The target is an acylphosphatase from Staphylococcaceae: MNGKHIKVFGRVQGVGFRFFTTQLAKKHKIVGTVENVRDYVEIYASGEEKQLSQFVNGVIQGVAPASVVENYTIEDTTLDEKTKHFKTL

The starting binder is a nanobody, numbered sequentially along its chain: QVQLVESGGALVQPGGSLRLSCAASGFTVSSYNMRWYRQAPGKEREWVAGITGGGGFTSYEDSVKGRFTISRDDARNTVYLQMNSLKPEDTAVYYCAKANVGPGGGNSEYWGQGTQVTVSS

Computed backbone of the complex, before any changes:
């Protein structure tokens, strides 16, 4: 299924970013993963087009209230069709 | 044009309350992260509270938790900071800010002229 591969950089670790990403994903019925990787947060996300767009906008603007997103990348990707949940890794 | 106009700052006694308002124009407040900062004389500007656009999530600097509440009114395109149990150390100019992460990255903030809060007996 079609999805987004997102990396966010900046003050994005130690500020609850993965927690708030998971909360936002539940709100928008998004499936995928969020993970701390080195100094960035990595997200794979899929969902209904309008909901996915709203989720992505929330993430890149800084989903954690105390976070500062300084840079991000977004690429189209494919998620396994059996992906049913949004998991914090 | 992005504009942020803060108001509601006043002289109050310790233990008093104020509500600050931030009237926004040129953008929709619910689409962006909105923040309050404050700056006391001779100190650096410090973050006080934030509300996220995407989820409405809020967070607070430790010294104001339980006393201050950030909120927004989407119909009036306005952000508020309710300040209760005010202390002399809350004396500062308070600034409302709009966060923005542009295409391809880069973070910037727009903010207004500020409103003075003075807590003194």
């Amino acid at each position: 299924m079609n999805g987004k591969h997102i990396k966010v950089f900046g003050r994005v670790q130690g500020v609850g970013f993965r927690f708030f990403t998971t909360q936002l994903a539940k709100k928008h019925k998004i499936v995928g993963t969020v993970e701390n990787v080195r100094d960035y947060v990595e997200i794979y996300a899929s969902g209904e087009e309008k909901q996915l767009s709203q989720f992505v906008n929330g993430v890149i603007q800084g989903v954690a209230p105390a976070s500062v997103v300084e840079n991000y990348t977004i690429e189209d990707t494919t998620l396994d069709e059996k992906t049913k949940h949004f998991k914090t890794l | 044009q992005v504009q942020l106009v803060e108001s509601g700052g006043a002289l109050v006694q310790p233990g008093g309350s104020l509500r600050l308002s931030c009237a926004a124009s040129g953008f929709t407040v619910s689409s962006y992260n909105m923040r309050w900062y404050r700056q006391a004389p001779g100190k650096e500007r410090e973050w006080v509270a934030g509300i996220t656009g995407g989820g409405g999530f809020t967070s607070y600097e430790d010294s104001v938790k339980g006393r201050f509440t950030i909120s927004r009114d989407d119909a009036r395109n306005t952000v508020y900071l309710q300040m209760n149990s005010l202390k002399p150390e809350d004396t500062a100019v308070y600034y409302c800010a709009k966060a923005n992460v542009g295409p391809g990255g880069g973070n910037s903030e727009y903010w207004g002229q500020g409103t003075q809060v003075t807590v003194s007996s």

The site combines a largely nonpolar patch (target F20, L24, V63 and P65) with accessible backbone between target Q61 and Y72. The binder's CDR2 loop covers the patch, while CDR1 and CDR3 supply hydrogen bonds. All structures and outcomes here come from computation, not measurement. Each trial modifies the working design, the best variant so far.

Trial 1 makes the binder changes T52I and P103W. T52 rests on target P65, and P103 grazes target Y72. The pair is predicted to be very damaging and is dropped. No reliable pose emerges, though either larger side chain could crowd the interface.

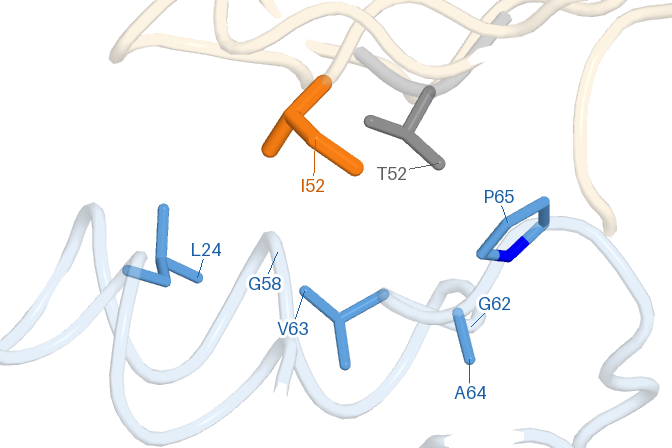
T52I near target V63 and P65, with the old side chain gray, the new one orange and target residues blue. Dashes in these pictures mark polar contacts in a single prediction; the text goes by what most predictions agree on, which may be fewer bonds.

Trial 2 combines R35K and F57M. R35 hydrogen-bonds to the backbone of target S67, while F57 lies against target F20, Q23, L24, V63 and P65. The variant ranks worse and is discarded. Its placement is uncertain; lysine's shorter reach or the missing aromatic ring may be responsible.

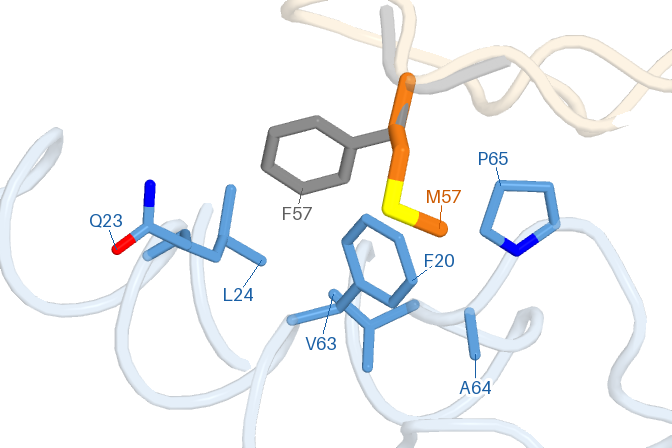
F57M, laid onto the earlier pose, among target F20, L24 and P65.

Trial 3 introduces N33T and G105T. N33 bonds to the backbone of target Q61 and G62, and G105 skims target E70 to Y72. The result is a predicted loss, so neither stays. There is no dependable pose, but threonine may be too short to replace asparagine's amide.

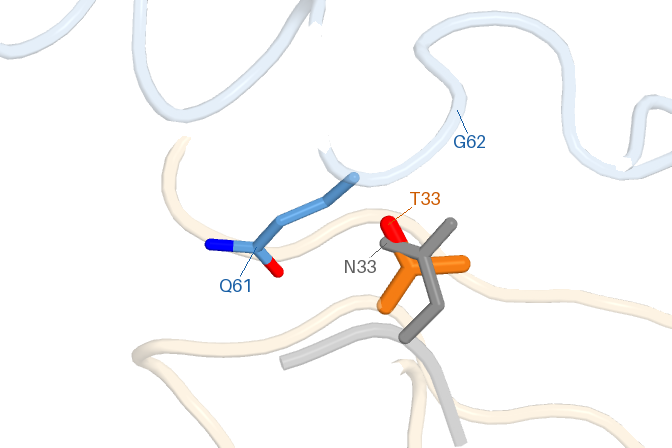
N33T beside target Q61 and G62.

Trial 4 adds acidic groups through G55E and G105D. G55 brushes target L24 and K27, and G105 target E70 to Y72. The variant comes out behind in the prediction and is set aside. Its contacts are unresolved; the loops may need glycine's flexibility.

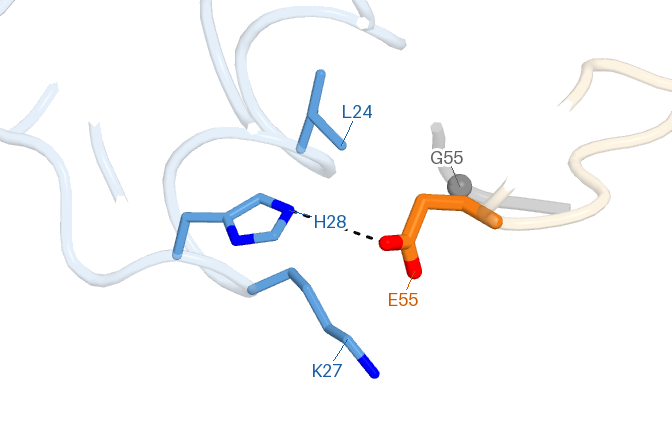
G55E near target L24, K27 and H28.

Trial 5 pairs F57S, on the nonpolar patch, with T58A, at the fringe of target P65. A large predicted loss rules the pair out. No pose can be trusted, but serine would probably leave much of the patch uncovered.

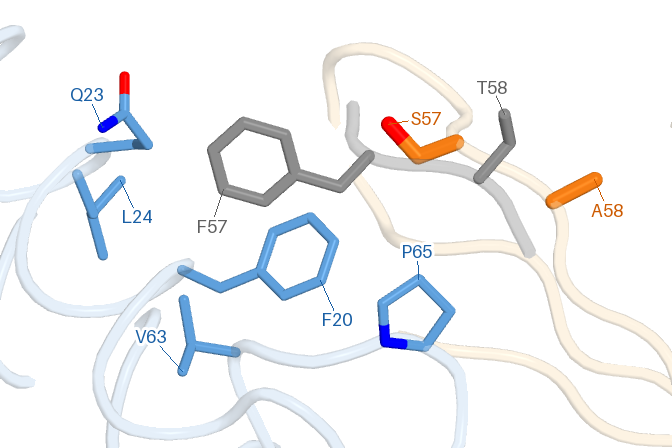
F57S and T58A with target F20, L24 and P65.

Trial 6 makes F57Y, on the same patch, and E109L, at a position without lasting target contact. The variant is predicted to bind worse and is dropped. It has no settled placement; burying tyrosine's hydroxyl among nonpolar groups could be costly.

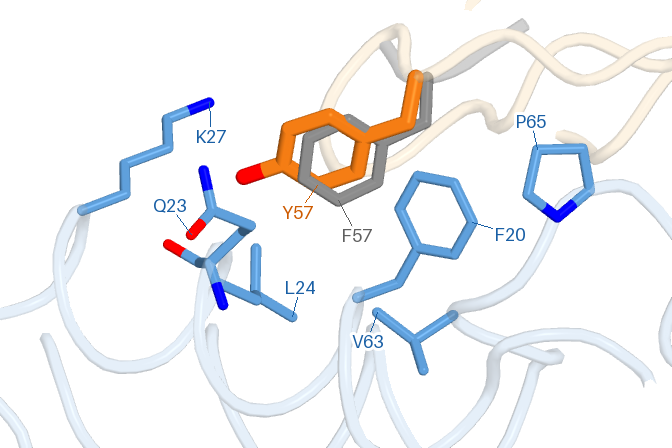
F57Y among target F20, Q23, L24 and V63.

Trial 7 joins E109L, again away from steady contact, to G106K. G106 shares a backbone hydrogen bond with target E70. The pair is predicted to be advantageous and enters the working design. K106 only grazes target E70 to Y72, and L109 remains uninvolved. Target Q61 gains bonds from the binder backbone at S31 and N33 and loses its bond to binder V101. The benefit may therefore be indirect, and neither change can be credited alone.

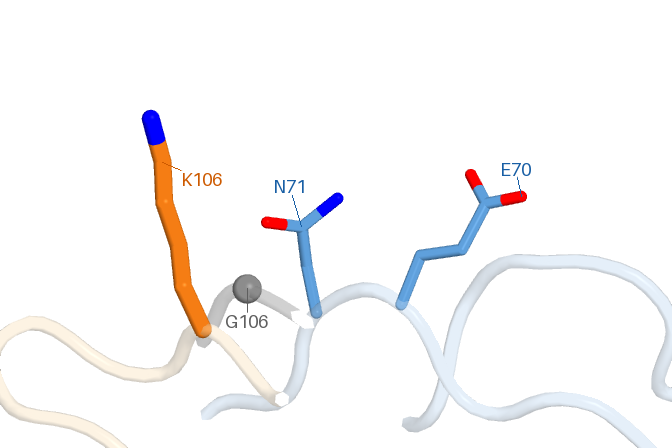
G106K beside target E70 and N71.

Trial 8 brings G55K and G102K. G55 lightly touches target L24 and K27, and G102 target Y72. The variant ranks far worse and is discarded. Its pose is unclear, but long, charged side chains may not fit these turns.

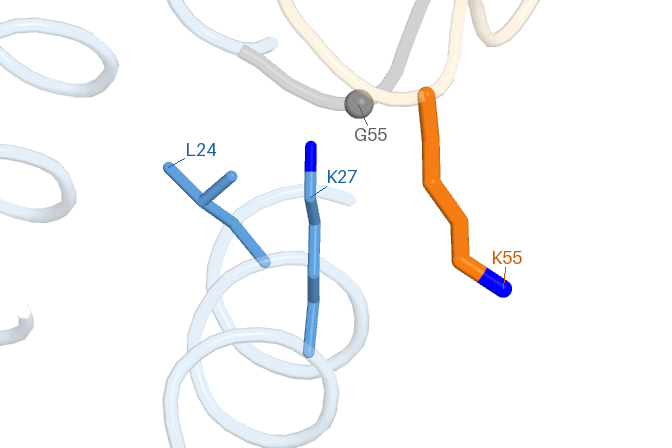
G55K near target L24 and K27.

Trial 9 combines F57Y, on the nonpolar patch, with N107L. N107 bonds to the backbone of target I60, V69 and E70 and leans on target Y72. The pair is predicted to be very damaging and is not kept. No reliable pose results. Leucine cannot make asparagine's side-chain bonds, though its share of the loss cannot be separated from tyrosine's.

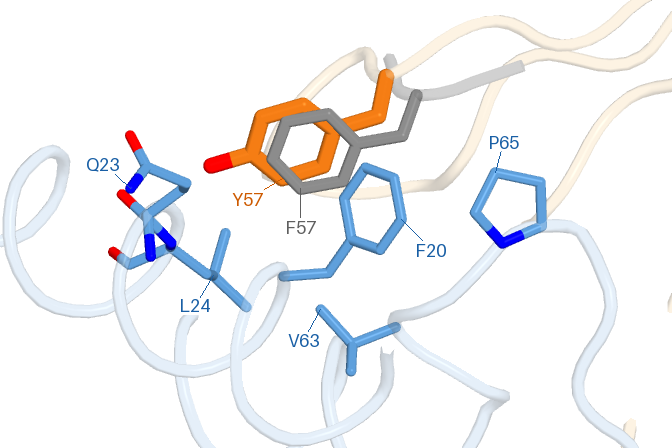
F57Y with target F20, V63 and P65.

Trial 10 makes S31F and G105A. Both old residues bond through their backbones, S31 to target N57 and Q61, and G105 to target Y72. The variant falls far behind in the prediction and is dropped. Its contacts are uncertain; added bulk might push either backbone out of position.

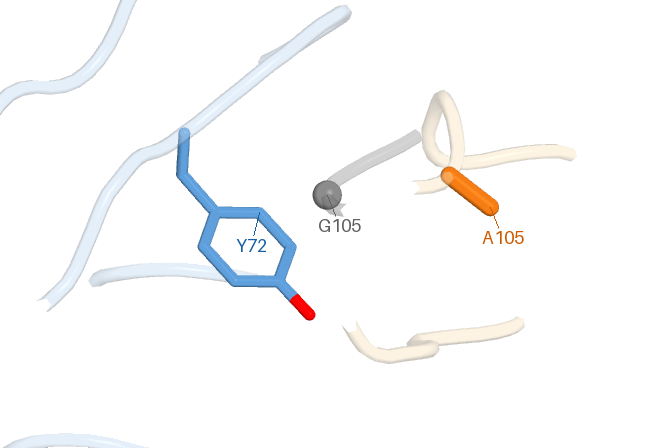
G105A, laid onto the earlier pose, beside target Y72.

Trial 11 makes the single change Y32W, where tyrosine rests against target Q61. It brings a large predicted gain and is kept. Tryptophan meets the same residue, and the backbone of binder G102 regains a bond to target Y72. The broader ring plausibly covers the glutamine better and steadies the neighboring loop.

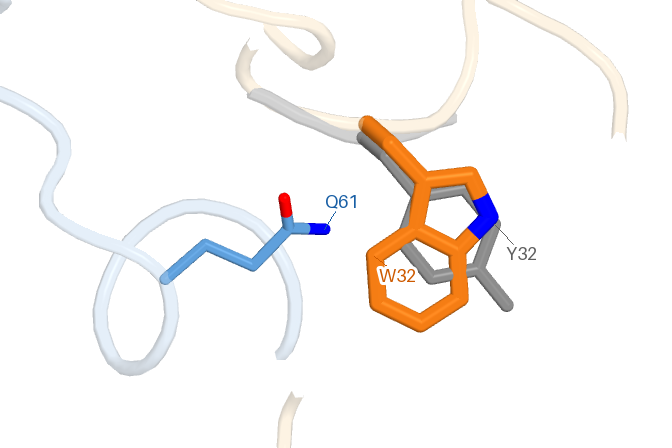
Y32W against target Q61.

Trial 12 couples the reversal W32Y with G105R. W32 lies on target Q61, and G105 pairs with the backbone of target Y72. The variant is predicted to bind far worse, so the working design stands. Y32 hardly reaches its partner, while R105 still bonds to target Y72. Binder V101 loses packing, and binder N107 its bond to target E70. Given trial 11, removing tryptophan probably contributes.

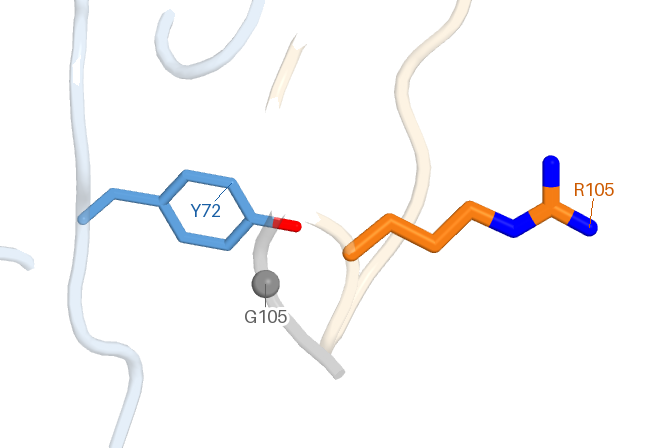
G105R near target Y72, with the old binder laid onto the new pose.

Trial 13 tests N33W. The asparagine packs against target Q61 and bonds to the backbone there and at target G62. The change is predicted to be very damaging and is rejected. No dependable pose remains, and a bulky indole is unlikely to reproduce the small amide's bonding geometry.

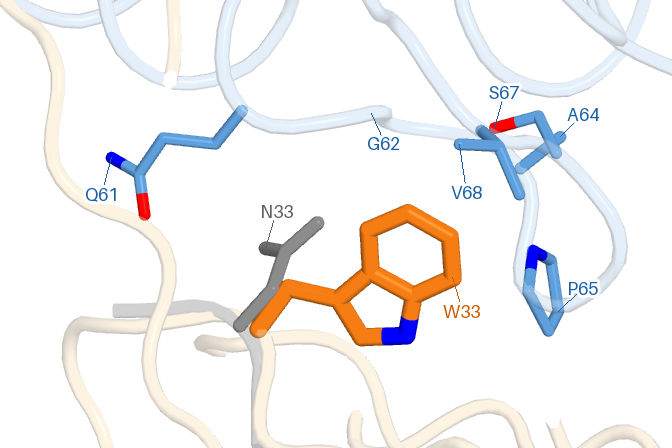
N33W amid target Q61, G62, P65 and S67.

Trial 14 makes N107T, where asparagine bonds to the backbone of target I60, V69 and E70 and touches target Y72. It ranks worse and is dropped. Threonine keeps most of these partners but loses target I60, and binder G102 no longer bonds to target Y72. The shorter, branched side chain may shift the loop.

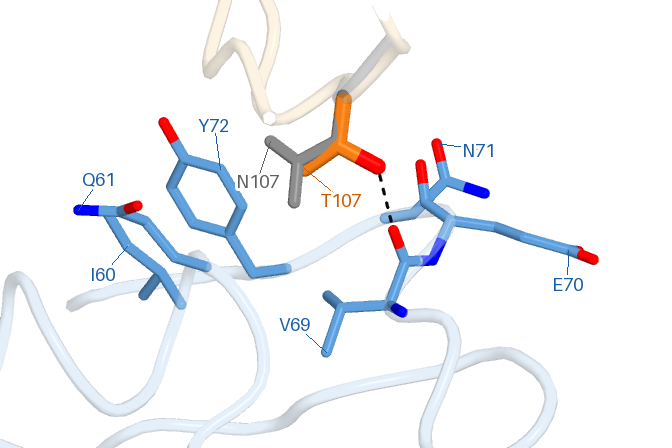
N107T with target I60, V69, E70 and Y72.

Trial 15 introduces G54A, where glycine just reaches target L24. The change comes out ahead in the prediction and is retained. Alanine packs against that leucine, and binder R35 adds a bond to the backbone of target P65. The methyl group probably fills a small nonpolar gap.

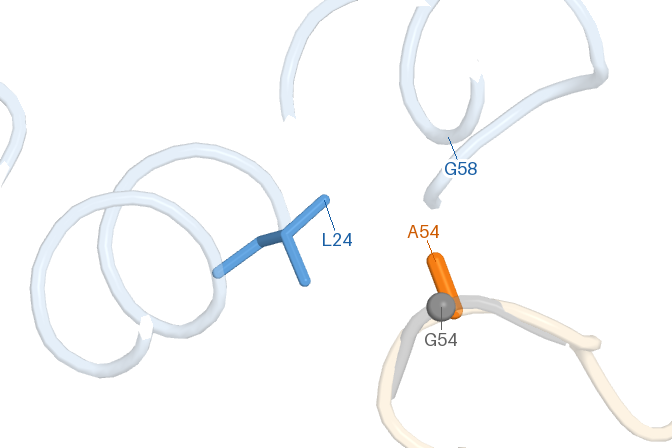
G54A beside target L24 and G58.

Trial 16 combines R35V and K106A. R35 bonds to the backbone of target P65 and S67, and K106 skims target E70 to Y72. The predicted loss is large, and neither change stays. The binder adopts a different pose, with V35 grazing target F19 and F20, and A106 target P65. Valine cannot supply arginine's hydrogen bonds, which may help fix the orientation.

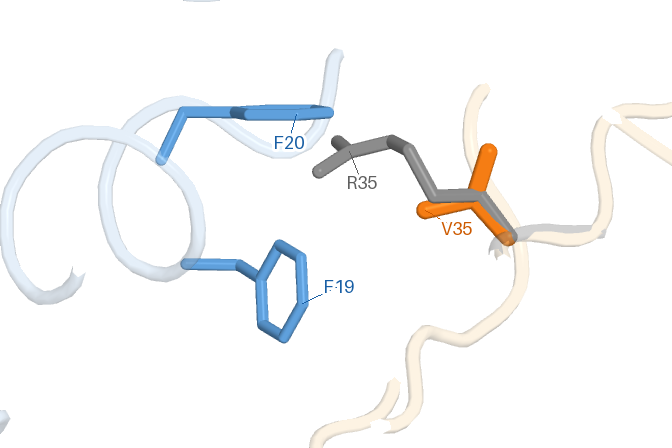
R35V near target F19 and F20, with the old binder laid onto the new pose.

Trial 17 pairs T58Y with N107M. T58 brushes target P65; N107 bonds to the backbone of target I60, V69 and E70 and rests on target Y72. The pair is predicted to bind better and is carried forward. Y58 only grazes target F20 and P65, while M107 lies on target V68 and pairs backbones with target V69. Binder W47 and V101 gain contacts, as CDR1 loses some with target Q61. Flexible methionine may compensate for the lost amide by packing, but neither change is isolated.

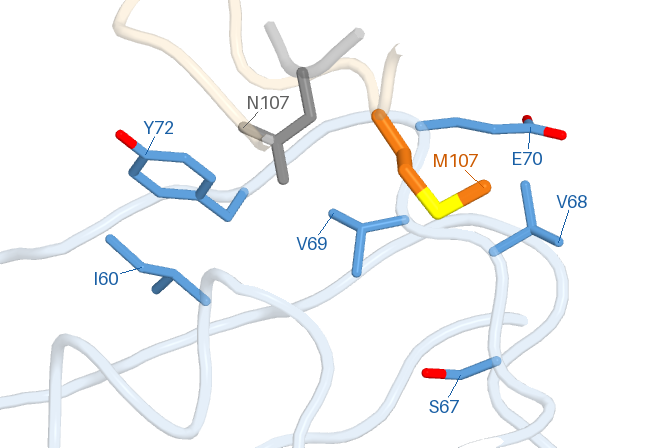
N107M among target V68, V69, E70 and Y72.

Trial 18 makes F57W, where phenylalanine covers target F20, Q23, L24, V63 and P65. It ranks far worse and is discarded. Tryptophan touches the same residues, so its own contacts do not explain the result. CDR1 regains contacts with target Q61, but binder R35 and W47 lose theirs with target P65, suggesting that the larger ring displaces its neighbors.

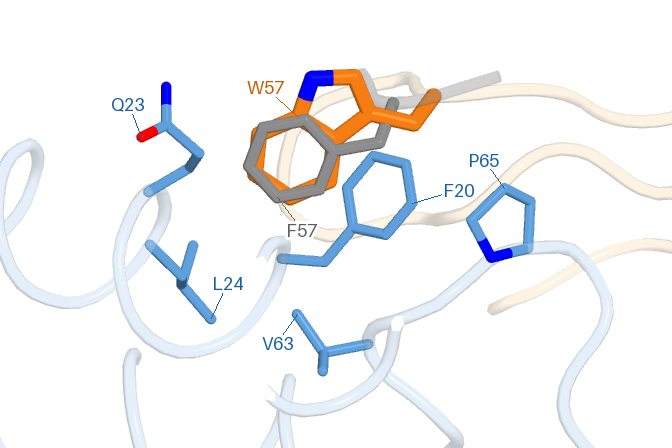
F57W against target F20, Q23, L24, V63 and P65.

The best design overall comes from trial 17 and is predicted to bind far better than the start. It carries Y32W, G54A, T58Y, G106K, N107M and E109L: QVQLVESGGALVQPGGSLRLSCAASGFTVSSWNMRWYRQAPGKEREWVAGITGAGGFYSYEDSVKGRFTISRDDARNTVYLQMNSLKPEDTAVYYCAKANVGPGGKMSLYWGQGTQVTVSS

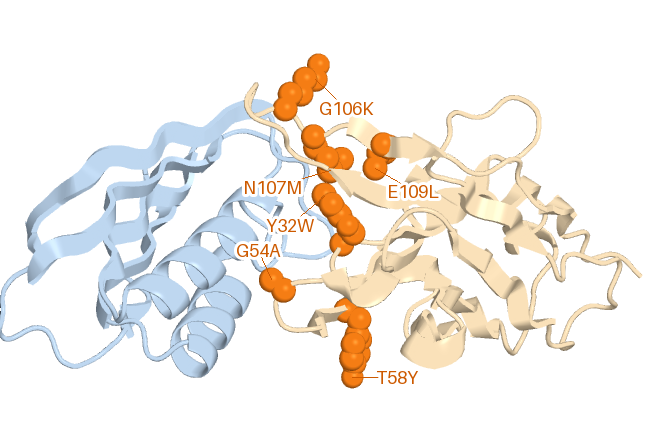
The final complex, with the target pale blue, the binder pale orange and side chains that differ from the start as orange spheres.

The predictions favor a binder that fits the nonpolar patch closely and hydrogen-bonds to the adjacent backbone. Phenylalanine suits binder position 57, with a small alanine at 54 against target L24, and binder W47, T52 and S59 around target P65. Binder N33 and R35 provide polar side chains of suitable reach for the target backbone at Q61, G62, P65 and S67. Tryptophan is favored at binder position 32, although its packing on target Q61 does not persist in the final model. Along target V68 to Y72, CDR3 contributes packing from V101, K106 and M107 and backbone bonds from G105 and M107.

The predictions disfavor tryptophan at binder positions 33 and 57, and threonine at 107. Variants that replace binder R35, put other residues at 57, or add side chains at G55, G102 or G105 also rank worse, though that evidence comes only from paired changes.